A glutamate surrounded by hydrophobic side chains marks this site on acyl carrier protein, the small protein that carries growing acyl chains between enzymes. The binder set against it is a helical miniprotein of 80 residues.

Target sequence: MSTIHPHITDVLSRTFRVPVAEILPESTMDSLDMDSLAAAEFAVVLRETTGVELDTGTLTRGTTLAELTAHLHAAAGAAR

Starting binder: MSPAEERALKAALYGKLKAFEREVKDFLREIAPEDADAKLLVARAQLLIALIEASGYKSLEKRYRIIVEEFERIKERAAQ

The predicted pose of the binder on its target:
Amino acid sequence: MSTIHPHITDVLSRTFRVPVAEILPESTMDSLDMDSLAAAEFAVVLRETTGVELDTGTLTRGTTLAELTAHLHAAAGAAR
Amino acid sequence: MSPAEERALKAALYGKLKAFEREVKDFLREIAPEDADAKLLVARAQLLIALIEASGYKSLEKRYRIIVEEFERIKERAAQ
């Protein structure tokens, strides 16, 4: 079952003003109409708020929010 | 728009971004050193500055307007 990390939802809705109805596990930067600059800004916001570094290989136009969630969970486990 | 016009617009926006970054840093130093949203604005401004040559003017200007509007809200809540 795919879920979205609540922090991703918060950043997309509050900082990028993405309608919550469009924030789905299968959504991607591309499906949310975020261009490369907006996606880079999203990665910076996640790094500053979670401490998890997202490189360009992780955050691509086709990376789903479910995949990003898995990356955040894995990074949190490794940081323990 | 011509390449020369875009370069001139981006040069002006670069100056606005540097001024904005300084203004937010001053706000953090003098008024609200613990404001997490203002700290985030510094990082977001620095990203736009770093990517200015690689990004189109319209995308940069849109992201600039958003962070300026967010800073106005932060200043308003601090003045209450």

All structures and binding changes described here come from computation, and none has been checked by experiment.

In the starting model that glutamate, target Glu41, forms salt bridges with binder Arg44 and Arg63. The binder's second helix lays Leu40, Ala43, Leu47, Leu48 and Leu51 along the target's helical stretch from Leu37 to Glu48, while its third helix meets target Phe16, Arg17, Asp35 and Leu37. Each mutant is made from the current lead, initially the starting binder, and compared with it.

## Mutant 1: S55M

S55M, in a binder loop, ranks worse. Ser55 only grazes target Leu37, and with methionine there the complex cannot be modelled with confidence. A long nonpolar side chain may suit this edge of the interface poorly.

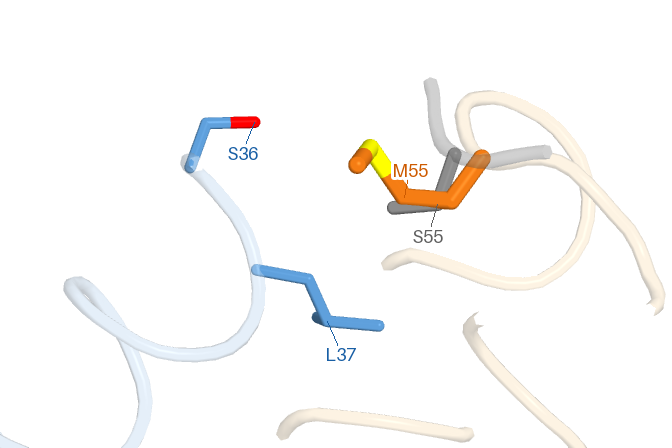
S55M beside target Ser36 and Leu37, with the old side chain in gray, the new one in orange and target residues in blue. Only one of the repeated predictions is pictured each time, with dashes for its possible hydrogen bonds; the text counts only contacts that most of the models share.

## Mutant 2: E69L

E69L, on the third helix, leaves the ranking about the same and is not kept. Leucine gives up the salt bridge to target Arg17 and finds no steady partner. A new salt bridge between binder Asp37 and target Arg14 may offset that loss.

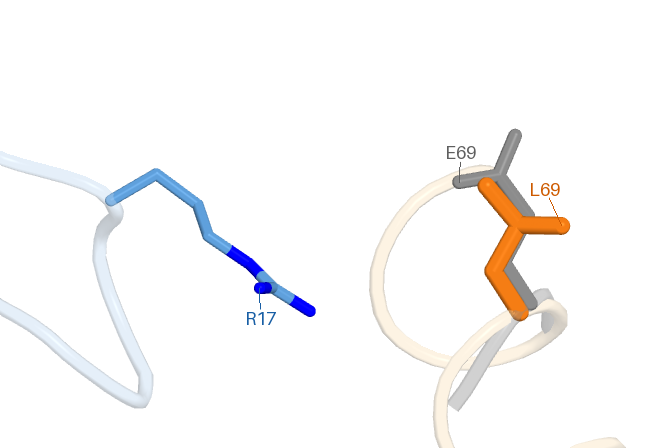
E69L with target Arg17.

## Mutant 3: S55E

The predicted effect of S55E is neutral. Glutamate reaches further than serine, hydrogen bonding to target Ser36 and resting against Leu37, while binder Leu40 picks up target Thr49. These contacts bring no advantage, so serine stays, but they suggest that length alone does not explain the methionine result.

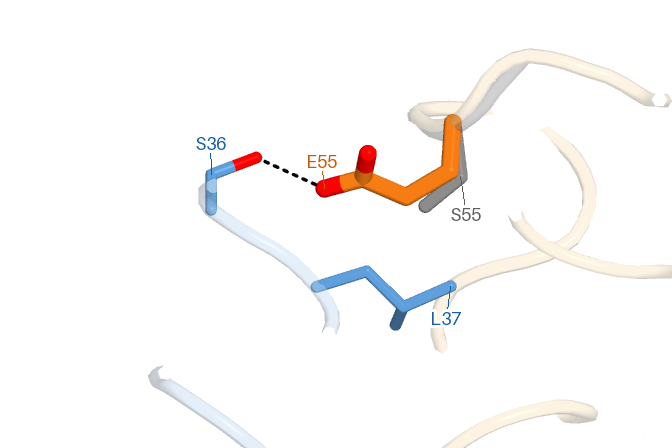
S55E with target Ser36 and Leu37.

## Mutant 4: A12E

A12E ranks level with the current lead and is set aside. Neither side chain at this first-helix position holds a contact with the target. Binder Ala43 loses touch with target Glu48, at no apparent cost.

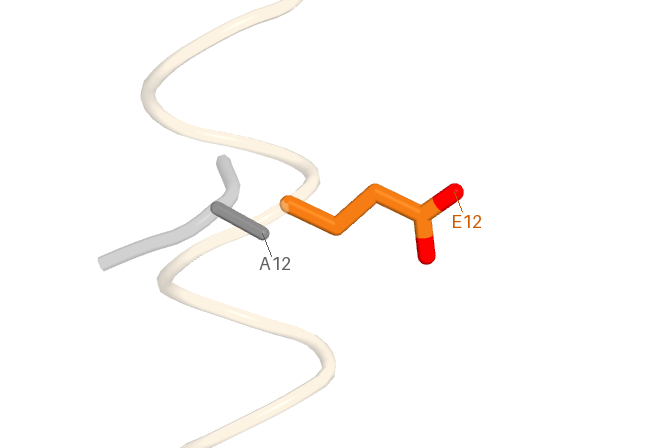
A12E, with no target residue near enough to draw.

## Mutant 5: R63I

R63I gives a predicted loss. From the third helix, arginine lies against target Phe16 and Leu37 and pairs its charge with Glu41. The isoleucine mutant has no reliable placement, plausibly because a short hydrocarbon cannot supply the salt bridge.

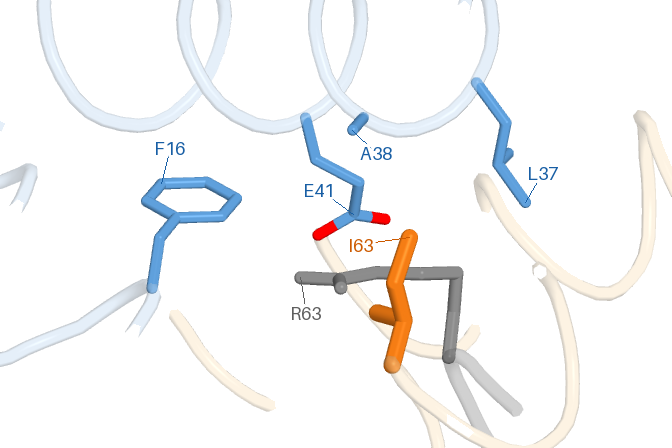
R63I with target Phe16, Leu37, Ala38 and Glu41.

## Mutant 6: L40F

L40F ranks far worse. Leucine at this second-helix position fits against target Val45 and Glu48, whereas phenylalanine yields no trustworthy model of the complex. Both are hydrophobic, so the likely problem is the size or shape of the rigid ring.

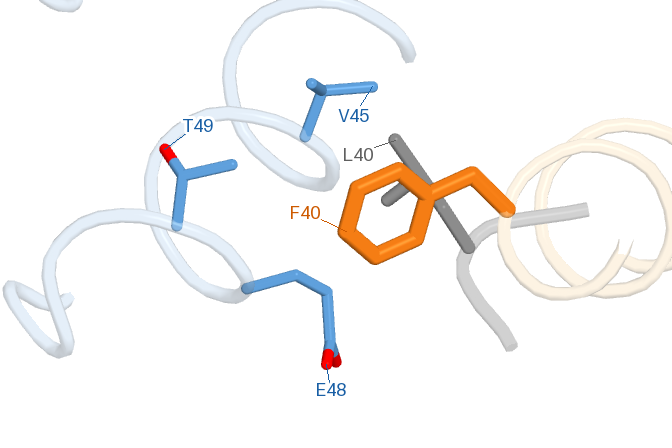
L40F with target Val45, Glu48 and Thr49.

## Mutant 7: R44K

For R44K, on the second helix, the predicted effect is negative. Arginine covers target Glu41 and Val45 and forms a salt bridge with the former. Lysine keeps the charge, yet the binder's position becomes uncertain, suggesting that arginine's reach and broad guanidinium group matter.

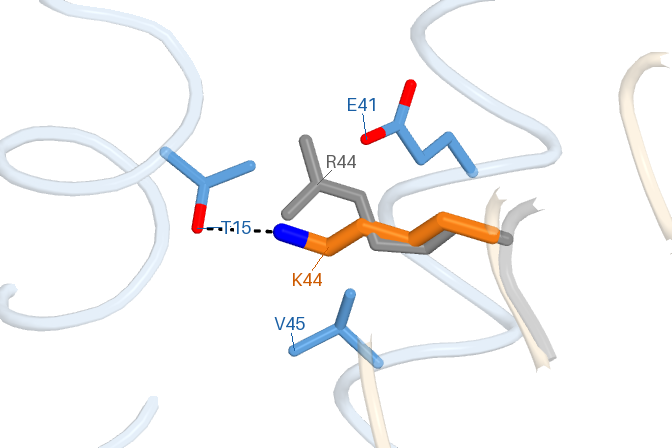
R44K with target Thr15, Glu41 and Val45.

## Mutant 8: L51F

L51F makes no appreciable difference to the ranking. Leucine touches target Leu37, and phenylalanine keeps that contact while extending to Ala40. This part of the second helix seems to have room for a ring, but the current lead retains leucine.

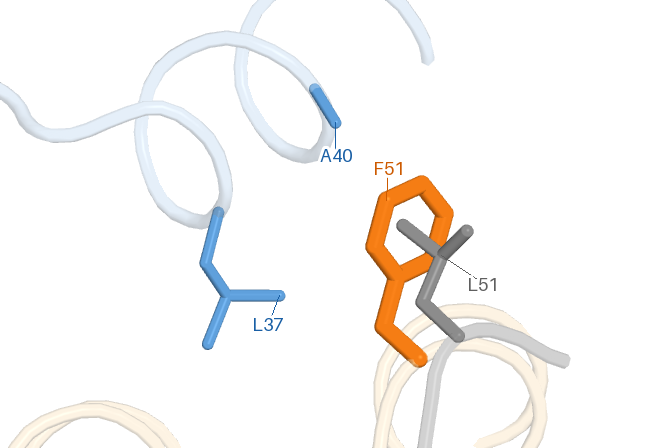
L51F with target Leu37 and Ala40.

## Mutant 9: R63K

R63K ranks worse. Arginine's contacts with target Phe16, Leu37 and Glu41 give way to a complex with no dependable arrangement. As at binder position 44, a positive charge alone appears insufficient.

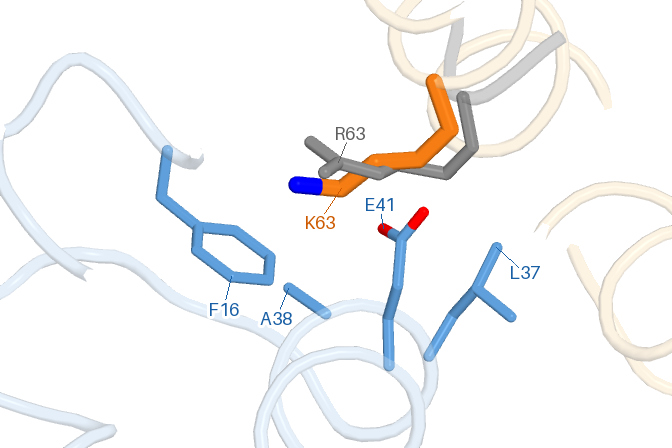
R63K with target Phe16, Leu37, Ala38 and Glu41.

## Mutant 10: I66H

I66H brings a large predicted gain and becomes the current lead. Isoleucine at this third-helix position has no steady target contact. Histidine settles against Arg17 in a target loop, and binder Arg63 adds a contact with target Ala38. A flat, polar imidazole can stack with a guanidinium group, which may account for the gain.

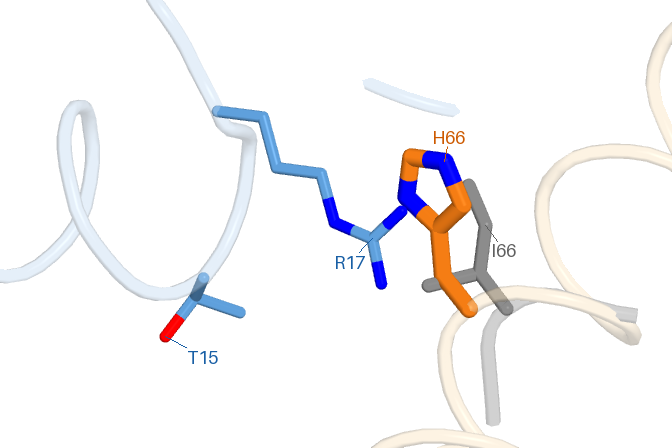
I66H with target Thr15 and Arg17.

## Mutant 11: G56P

G56P ranks better and joins His66 in the current lead. Neither glycine nor proline in this binder loop steadily touches the target, and binder Arg63 loses target Ala38, so the contacts do not explain the result. Proline may stiffen the loop between the two helices that form the interface.

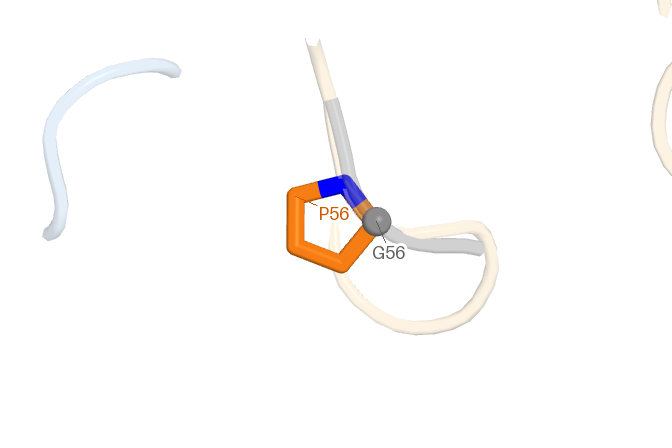
G56P, with no target residue near enough to draw.

## Mutant 12: R63H

The predicted effect of R63H is strongly negative. Histidine hydrogen bonds to target Asp35 and Glu41 and touches Leu37 and Ala38, but lacks arginine's salt bridge and Phe16 contact. Binder Arg44 also stops packing against target Glu41, as does binder His66 against target Arg17. The shorter side chain seems to unsettle the wider interface, despite a new salt bridge from binder Asp37 to target Arg14.

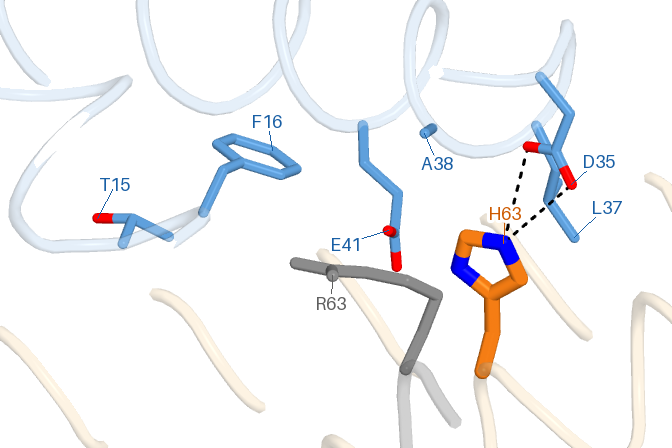
R63H with target Thr15, Phe16, Asp35, Leu37, Ala38 and Glu41.

## Mutant 13: H66M

H66M produces a predicted loss. Methionine keeps the contact with target Arg17 and adds Phe16, while binder Arg63 trades target Phe16 for Ala38. A flexible nonpolar chain may be a poorer partner for the target's arginine than a polar ring is.

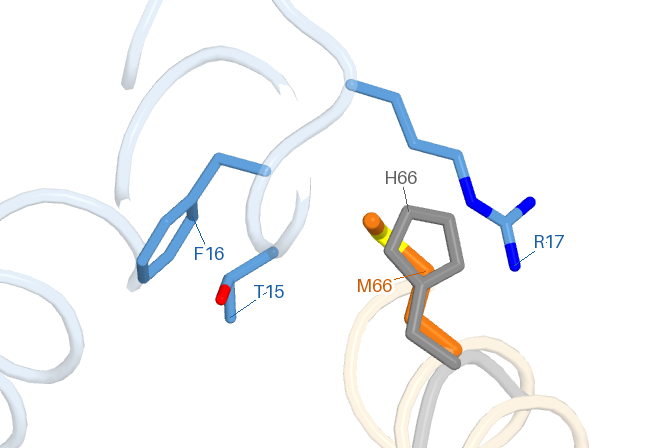
H66M with target Thr15, Phe16 and Arg17.

## Mutant 14: H66I

H66I, which restores the starting residue with binder Pro56 now present, ranks far worse. Here isoleucine touches target Arg17 as histidine does, so contact alone cannot explain the gap. Taken with the methionine mutant, this suggests that histidine's shape or polarity is what counts.

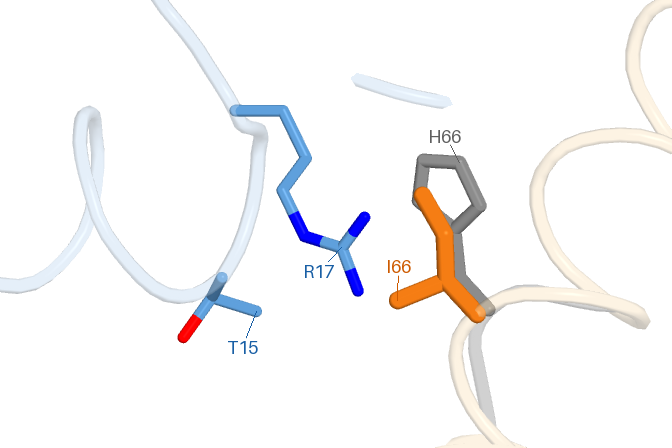
H66I with target Thr15 and Arg17.

## Mutant 15: E34D

With E34D the ranking is essentially unchanged, and the current lead stands. The substitution shortens an acidic side chain in a binder loop, where neither version has a lasting contact with the target.

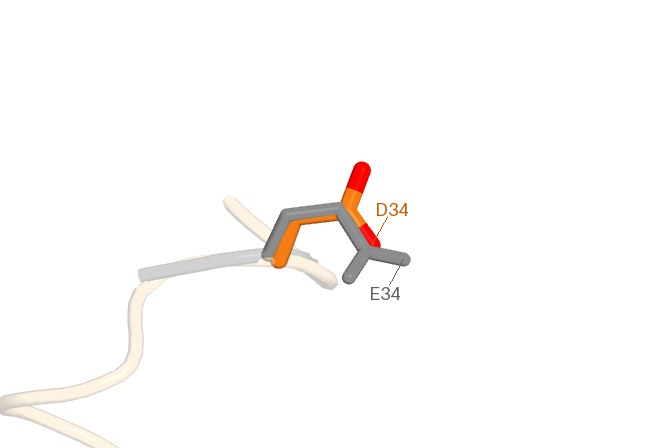
E34D, with no target residue near enough to draw.

## Mutant 16: E70D

E70D has a positive predicted effect and is carried into the current lead. Glutamate at this third-helix position has no steady partner on the target, but aspartate forms a salt bridge with target Arg17. Binder His66 gains a backbone hydrogen bond with that same arginine, and binder Arg63 regains target Ala38. Since the charge is unchanged, the shorter side chain probably places its carboxylate better.

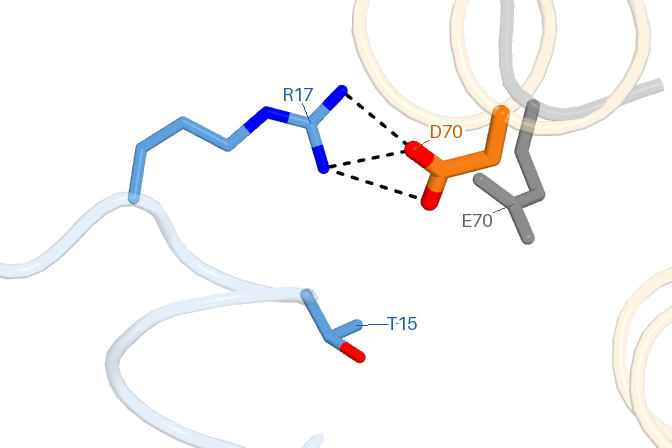
E70D with target Thr15 and Arg17.

## Mutant 17: R63V

R63V ranks worse than the current lead. Valine touches target Leu37 and Glu41, and binder Leu48 also comes against Glu41. However, arginine's salt bridge and its contacts with target Phe16 and Ala38 are gone. Nonpolar packing around the glutamate appears to be a poor replacement.

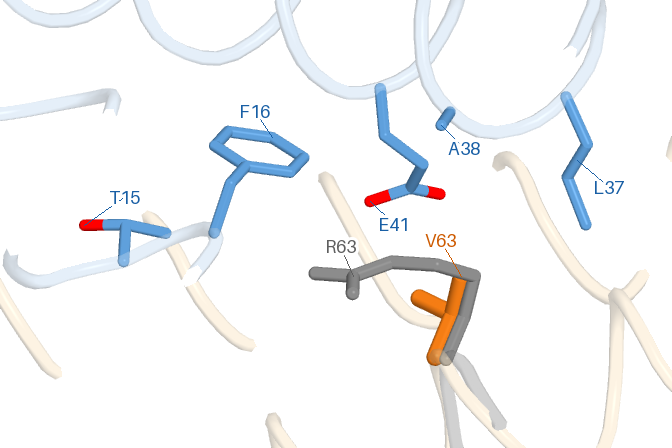
R63V with target Thr15, Phe16, Leu37, Ala38 and Glu41.

## What the target asks of a binder

The best design overall carries G56P, I66H and E70D. It ranks far better than the starting binder, and its interface is modelled with confidence.

Its sequence: MSPAEERALKAALYGKLKAFEREVKDFLREIAPEDADAKLLVARAQLLIALIEASPYKSLEKRYRHIVEDFERIKERAAQ

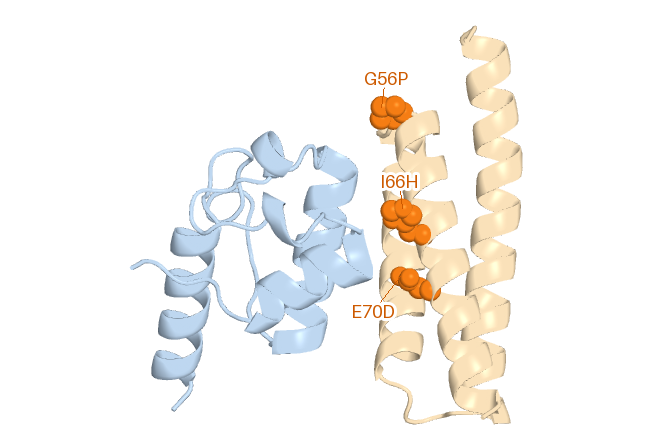
The whole final complex, with the target in pale blue, the binder in pale orange and the side chains that differ from the start as orange spheres.

The predictions favor arginine at binder positions 44 and 63, where each pairs with target Glu41 while lying against its hydrophobic neighbors. Around them, binder leucines 40, 47, 51 and 60 cover the target's helical face, and binder Ser59 hydrogen bonds to target Asp35. Positions 47, 59 and 60 are not varied here, so their roles rest on modelled contacts alone.

At target Arg17, the favored binder residues are histidine at 66 and aspartate at 70. Binder Glu69 adds another salt bridge, though it is dispensable in the starting design. These acids may also ease repulsion from binder Arg44 and Arg73, both of which lie close to target Arg17. In the binder's connecting loop, proline at 56 is preferred to glycine.

The predictions argue against lysine at binder position 44 or 63, and against isoleucine, valine or histidine at 63. They also disfavor phenylalanine at 40, methionine at 55, and isoleucine or methionine at 66. Extra contacts, such as those from binder Phe51 or Glu55, do not by themselves bring a predicted gain.